Shaping a nanobody against aldehyde-activating protein

This site on aldehyde-activating protein poses a mixed chemical problem: its strands present nonpolar side chains among polar ones, with an acidic loop and a helical arginine nearby. A binder has to cover greasy surface without stranding polar groups away from water. All structures and outcomes here express a computational model's judgment of the interface, and none is a laboratory measurement.

Target: MIRAIHFTDLAEMREKRLAGSIYAGKPDDDGEIAFWYCCPCGCGLIAPLNAGRNFKPSGAGASWNWNGSQTEASLIPSVNHVGHWHGWLTDGYWKAV

Starting nanobody: QLQLVESGGGLVQPGGSLRLSCEASGFTLSDDIMGWYRQAPGKQRELVAYIFIFDFRKYADSVKGRFTISRDNAKNTVYLQMNSLRPEDTAIYYCAKSYFLGDDIVYDYWGKGTPVTVSS

Structure prediction before any mutation:
Amino acid sequence: MIRAIHFTDLAEMREKRLAGSIYAGKPDDDGEIAFWYCCPCGCGLIAPLNAGRNFKPSGAGASWNWNGSQTEASLIPSVNHVGHWHGWLTDGYWKAV
Amino acid sequence: QLQLVESGGGLVQPGGSLRLSCEASGFTLSDDIMGWYRQAPGKQRELVAYIFIFDFRKYADSVKGRFTISRDNAKNTVYLQMNSLRPEDTAIYYCAKSYFLGDDIVYDYWGKGTPVTVSS
């Protein structure tokens, strides 16, 4: 289980590359955000997840329902970085499948 | 050898549609940022749209709602569906492989470009 350290500055998150860290972006016109995470496996990937605060964005592509909490963040469904790490972000912790 | 080959450009009337394709060779589309960029005569090259891992997509404000980026990993190809084309969309369109450096997207490798002309 890895604690999701929350950043408020995406550039700092990218510089530090802490495994399992997160950054929730500002909502766009549709209420959707880029939810950035650093892969918990330690490979250094920092990637955005298309998420909605308490909703799962519809449309093409994968999307996530974010509970709206930065300190106790949850995402549904699981996050699968193929070949690296697959699991759940639940109440501020990454839990492997 | 890494190559990006764009196709699907041409001459189209305002309000028309085009679908651009970018076939990659020499690498497998996976965790790379793939994007479409355009350059009009006398202007700097600008981001049109990019697609990233987990099918995360981003669009320039000028094309939101009109353009859709997609990819097919089995065909190693990225697409740009351009609807409701306007004369200001006239440019050479480039496919590019990119990465993030801080808040900026840095161009790693370019295709040769495909021209798009939107004119009566």

Numbering runs sequentially along each chain, without an antibody scheme. Initially, the binder's CDR2 residues F52, I53, F54 and F56 lie against the target's strands, its CDR3 meets target R14 and W36, and its CDR1 residue D31 hydrogen-bonds to target H81. Each trial alters the template, the best binder so far, and is compared with it.

Trial 1. Q: What comes of K58R in CDR2 and D103E in CDR3, when K58 has no steady partner and D103 forms a salt bridge with target R14? A: The variant is predicted to bind better and becomes the template. R58 hydrogen-bonds to target N50 and the backbone of target I33, while E103 trades R14 for packing and a hydrogen bond with target Y23. In the binder's framework, K64 pairs with target D28, though D61 approaches the like-charged target D29. Longer reach may help at either substituted position.

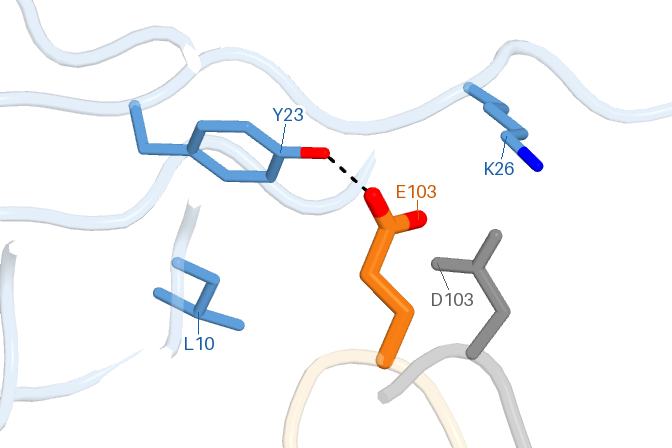
D103E near target L10, Y23 and K26, with the old binder laid onto the new pose (old side chain gray, new orange, target residues blue). The close-ups each come from a single predicted structure, whose polar contacts are dashed; the discussion ignores those that don't recur across predictions.

Trial 2. Q: How do I33V in CDR1 and F52Y fare, given that binder I33 lacks steady contact and F52 rests on target W36 and P48? A: Predicted binding is stronger, and both are carried forward. Y52 lies against target A47 and P48, V33 remains unengaged, and E103 gains target L10, although I53 and F54 lose some packing. The added hydroxyl shows no hydrogen bond, so the contacts leave the gain unclear.

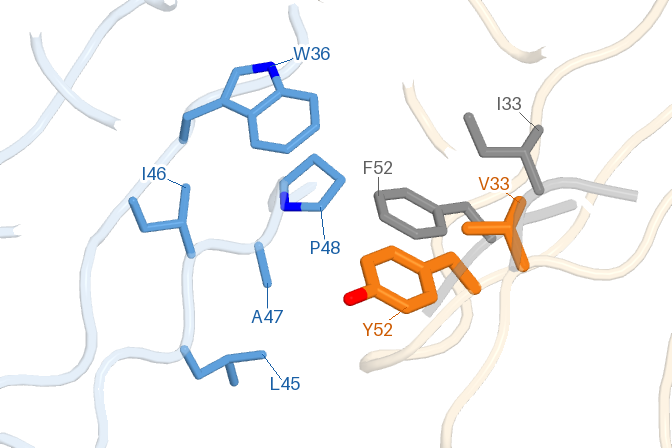
F52Y and I33V, with target W36 and L45 through P48.

Trial 3. Q: What if Y52T and R58V replace the ring on target A47 and P48 and the hydrogen bond to target N50? A: The variant greatly underperforms in silico. No reliable binding arrangement emerges, perhaps because these short, branched side chains cannot reach the old partners.

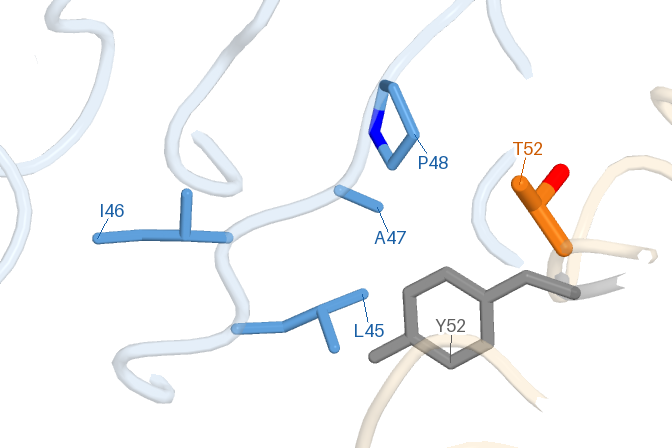
Y52T beside target L45, I46, A47 and P48.

Trial 4. Q: Binder I53 only grazes target L45, A47, P48 and H81, while R58 bonds to target N50, so what do I53Y and R58Y do? A: Predicted binding is far weaker. The nanobody cannot be placed with confidence; crowding at 53 and loss of arginine's hydrogen-bond donors are both plausible causes.

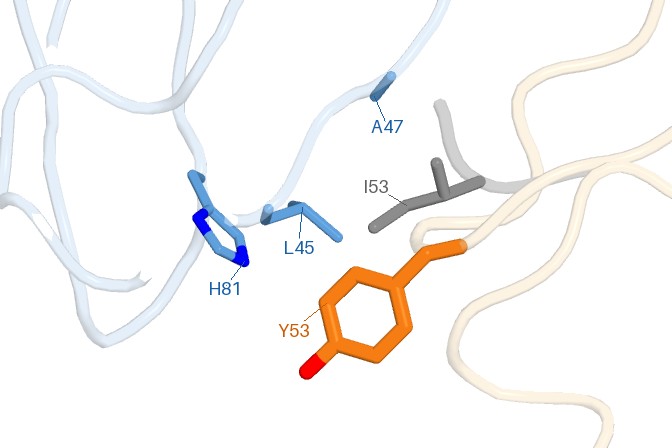
I53Y beside target L45, A47 and H81.

Trial 5. Q: What follows from F56S and R57V, where F56 covers target A34, P48, L49 and N50, and R57 brushes target A60 and G61? A: This pair is predicted to bind much worse. The complex is uncertain, but serine probably cannot replace phenylalanine's broad nonpolar face, and R57V may add to the cost.

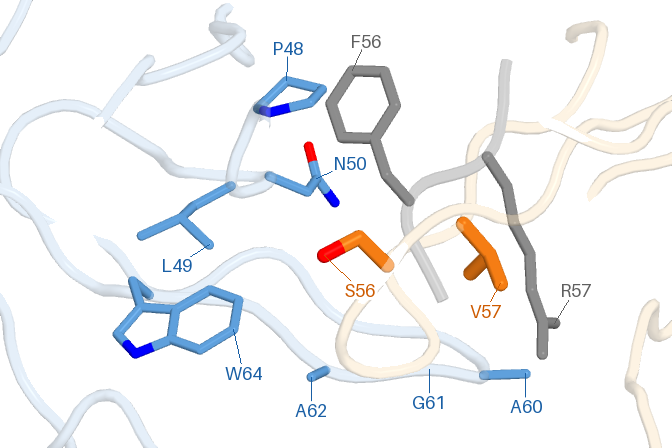
F56S and R57V, with target P48 through N50, A60 through A62, and W64.

Trial 6. Q: What if R57V, at that light contact with target A60 and G61, accompanies G102H, where the binder's backbone hydrogen-bonds to target R14? A: The variant is predicted to bind more weakly. H102 keeps the backbone bond and adds packing against target A11, while V57 has no steady partner. The contacts do not explain the decline. Since it is milder than in trial 5, F56S probably contributes to that earlier loss.

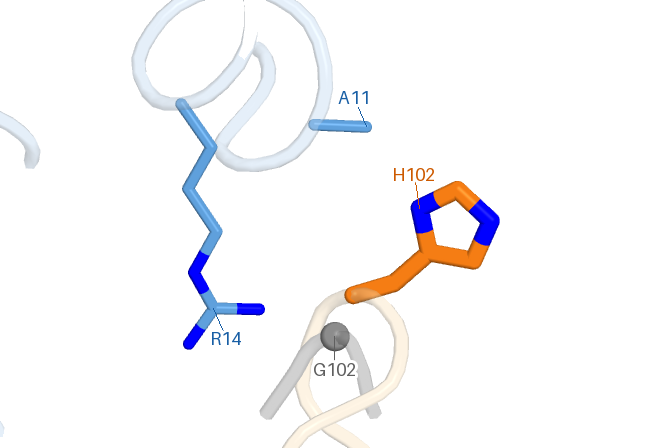
G102H beside target A11 and R14.

Trial 7. Q: How do I53L and D55G fare, when I53 skims the target around L45 and D55 lightly meets target G61 and A62? A: Predicted binding is about the same, so the template stays. L53 and F54 settle against target L45, F100 gains target P48, and G55 just reaches target G61. These peripheral positions seem to tolerate the pair, and extra contacts need not bring a gain.

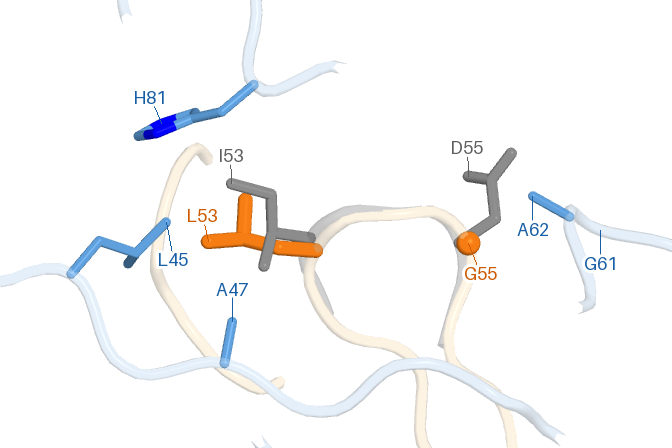
I53L and D55G, with target L45, A47, G61, A62 and H81.

Trial 8. Q: What if I53L and D55G, at those same glancing contacts, are joined by L101R, at a CDR3 position with no steady partner? A: The variant performs about level with the template in silico and is not kept. L53 again meets target L45, and R101 finds no lasting contact. Comparison with trial 7 suggests that L101R is roughly neutral.

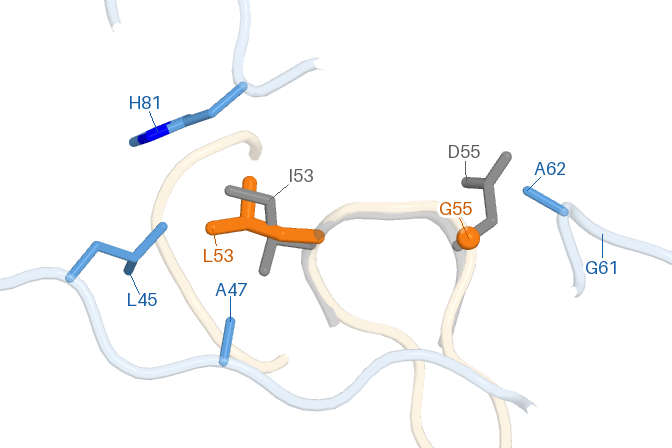
I53L and D55G near target L45, A47, G61, A62 and H81.

Trial 9. Q: Binder F54 sits among target Y37, A47, L49 and H81, and E103 touches target L10 and hydrogen-bonds to target Y23, so what do F54I and E103K bring? A: They are predicted to bind far more weakly. No dependable pose results. Losing the flat ring could spoil packing, while reversing the charge could disrupt the Y23 bond or repel target R14.

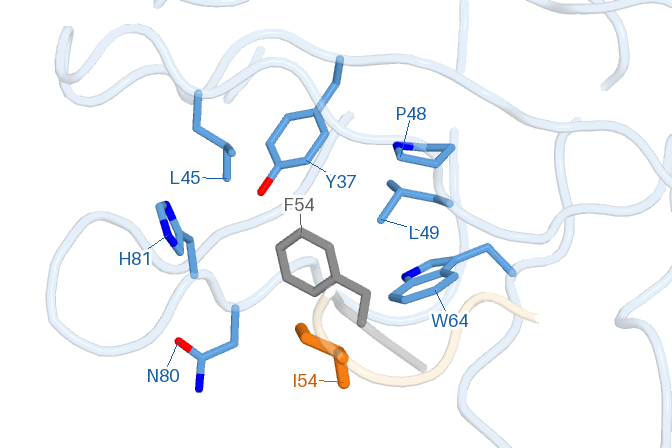
F54I laid onto the earlier design's pose, with target residues including Y37, L49 and H81.

Trial 10. Q: What happens with F56S, R58K and E103T, which replace the ring over target A34 and P48 through N50, the bond to N50, and the contacts with target L10 and Y23? A: The combination underperforms in silico by a wide margin. Its placement is unresolved, plausibly because several separate attachments are disturbed together.

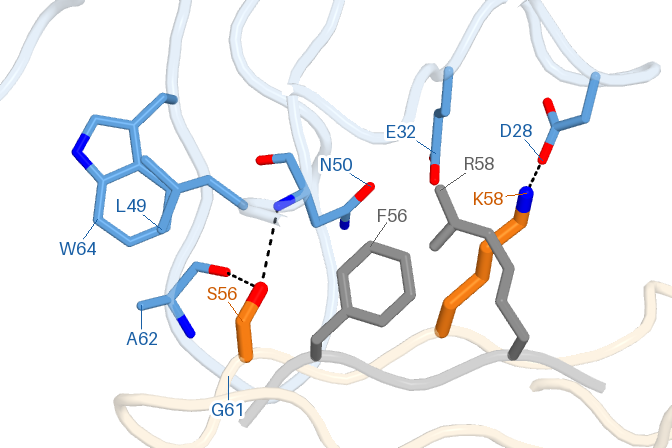
F56S and R58K, with target residues including D28, E32, L49 and N50.

Trial 11. Q: How do F56Y and R58Y fare, adding a hydroxyl to the ring over target A34 and P48 through N50 and replacing the arginine bonded to N50? A: Predicted binding is much weaker. Y56 keeps the same partners and F100 gains packing against target R14, but Y58 makes no steady contact. That points toward the lost arginine, although a cost from burying the Y56 hydroxyl remains possible.

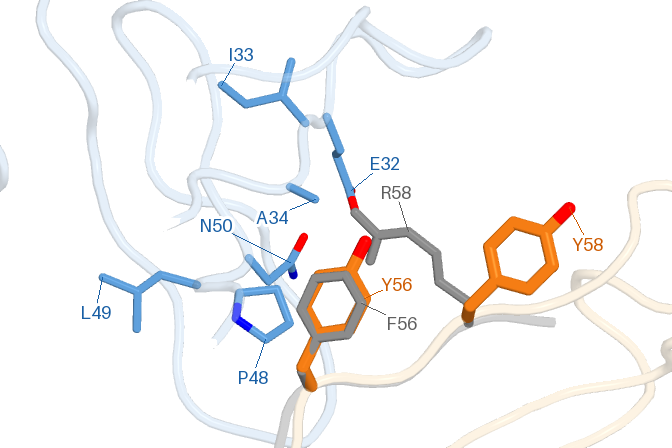
F56Y and R58Y, with target E32 through A34 and P48 through N50.

Trial 12. Q: What about F54Y, among target Y37, A47, L49 and H81, together with R58H at the bond to target N50? A: The variant is predicted to bind far worse. Y54 hydrogen-bonds to target Y37 and the target N80 backbone, and packs against target Y37, L49 and W64. However, H58 has no steady partner and E103 loses target Y23. The new bonds apparently fail to repay these losses or the cost of taking a hydroxyl out of water.

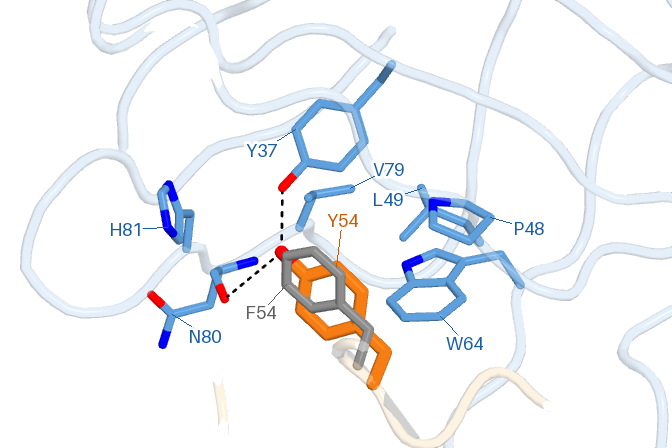
F54Y among target residues including Y37, L49, W64 and N80.

Trial 13. Q: What results from I53F, F54Y and G102P, where I53 grazes the target around L45, F54 nestles by target Y37 and L49, and G102 bonds to target R14? A: The trio heavily underperforms in silico. There is no trustworthy structure to inspect. Added bulk may crowd CDR2, or proline may restrict the backbone shape that meets R14.

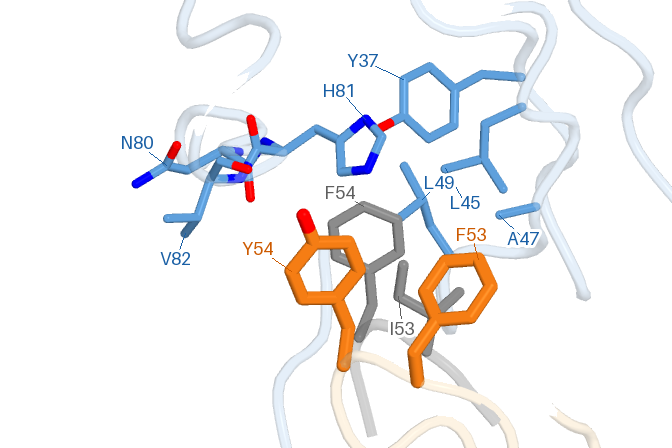
F54Y and I53F laid onto the earlier design's pose, with target residues including Y37, L45, L49 and H81.

Trial 14. Q: What if Y52F and R58K restore two starting residues, replacing the tyrosine on target A47 and P48 and the arginine bonded to target N50? A: Predicted binding is far weaker. F52 retains only P48, and K58 forms a salt bridge with target D28 instead of bonding to N50. Positive charge alone may not replace arginine's flat, multi-donor group, though the change at 52 could share the blame.

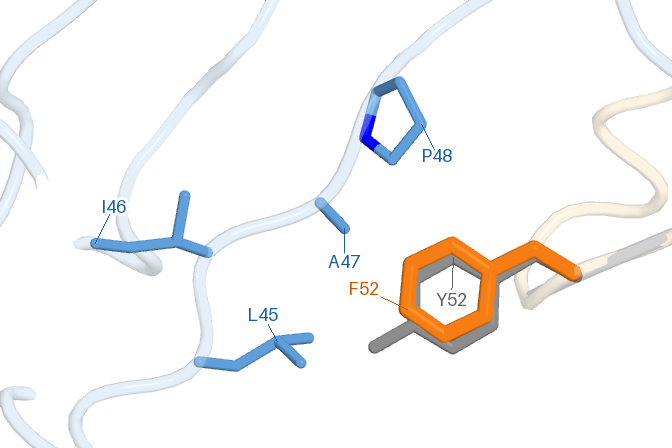
Y52F beside target L45, I46, A47 and P48.

Trial 15. Q: How do Y52W and R58V behave at those same contacts with target A47, P48 and N50? A: They are predicted to bind much more weakly. W52 spans target W36, A47 and P48, and binder F54 and D55 gain packing, but V58 is unengaged. Binder F56, F100 and E103 lose target L49, W36 and L10, respectively. The larger ring may displace its neighbors, or the missing arginine may let the interface shift.

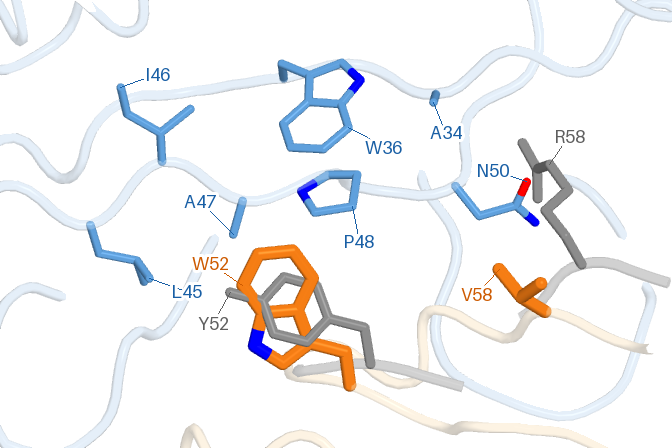
Y52W and R58V, with target residues including W36, A47, P48 and N50.

Trial 16. Q: What do D31G in CDR1 and L101R and Y107P in CDR3 do, when none of the old residues steadily touches the target in the template? A: The variant is predicted to bind more tightly and becomes the template. The new residues make no steady contact either. Target A47 passes from binder Y52 to I53, and E103 loses target L10, which hardly explains the gain. Glycine or proline might adjust loop shape, but neither is tested alone.

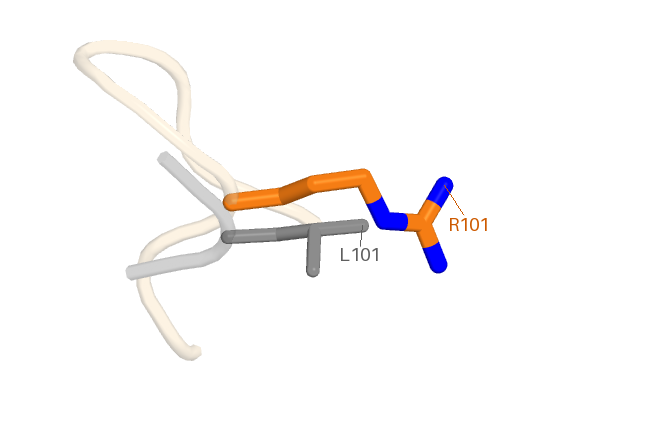
L101R, with no target residue close enough to be drawn.

The best design is that of trial 16, carrying D31G, I33V, F52Y, K58R, L101R, D103E and Y107P. It is predicted to bind far better than the start, with a confidently modelled interface.

Final nanobody: QLQLVESGGGLVQPGGSLRLSCEASGFTLSGDVMGWYRQAPGKQRELVAYIYIFDFRRYADSVKGRFTISRDNAKNTVYLQMNSLRPEDTAIYYCAKSYFRGEDIVPDYWGKGTPVTVSS

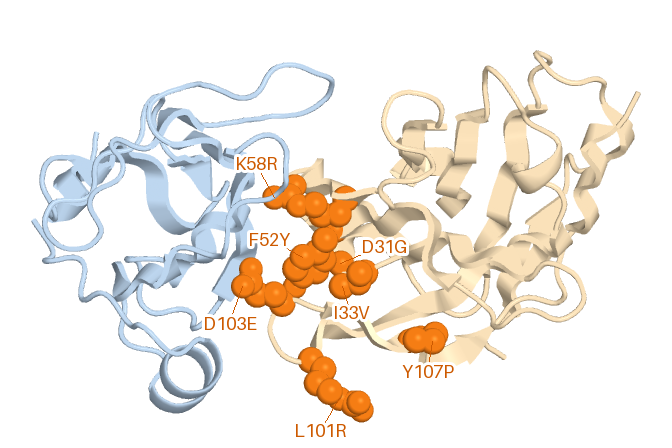
The whole final complex, target pale blue and binder pale orange, with side chains that differ from the start as orange spheres.

The predictions favor an aromatic CDR2 across the target's strands: Y52 on target P48, F54 among target Y37, L45, A47, L49 and H81, and F56 over target A34 and P48 through N50, supported by isoleucine or leucine at 53. They also favor arginine at 58, hydrogen-bonding to target N50 and the target I33 backbone. Every variant replacing it is predicted to bind far worse, although each carries other substitutions too.

In CDR3, the favored arrangement puts aromatic F100 on target W36, the G102 backbone at target R14, and E103 against target Y23 and G25. Framework K64 offers a positive charge to target D28 and D30. The predictions disfavor combinations that remove or enlarge the CDR2 rings, put a ring at 53, replace G102, or exchange E103 for lysine or threonine. Extra packing or hydrogen bonds bring no predicted benefit in variants that give up the arginine at 58.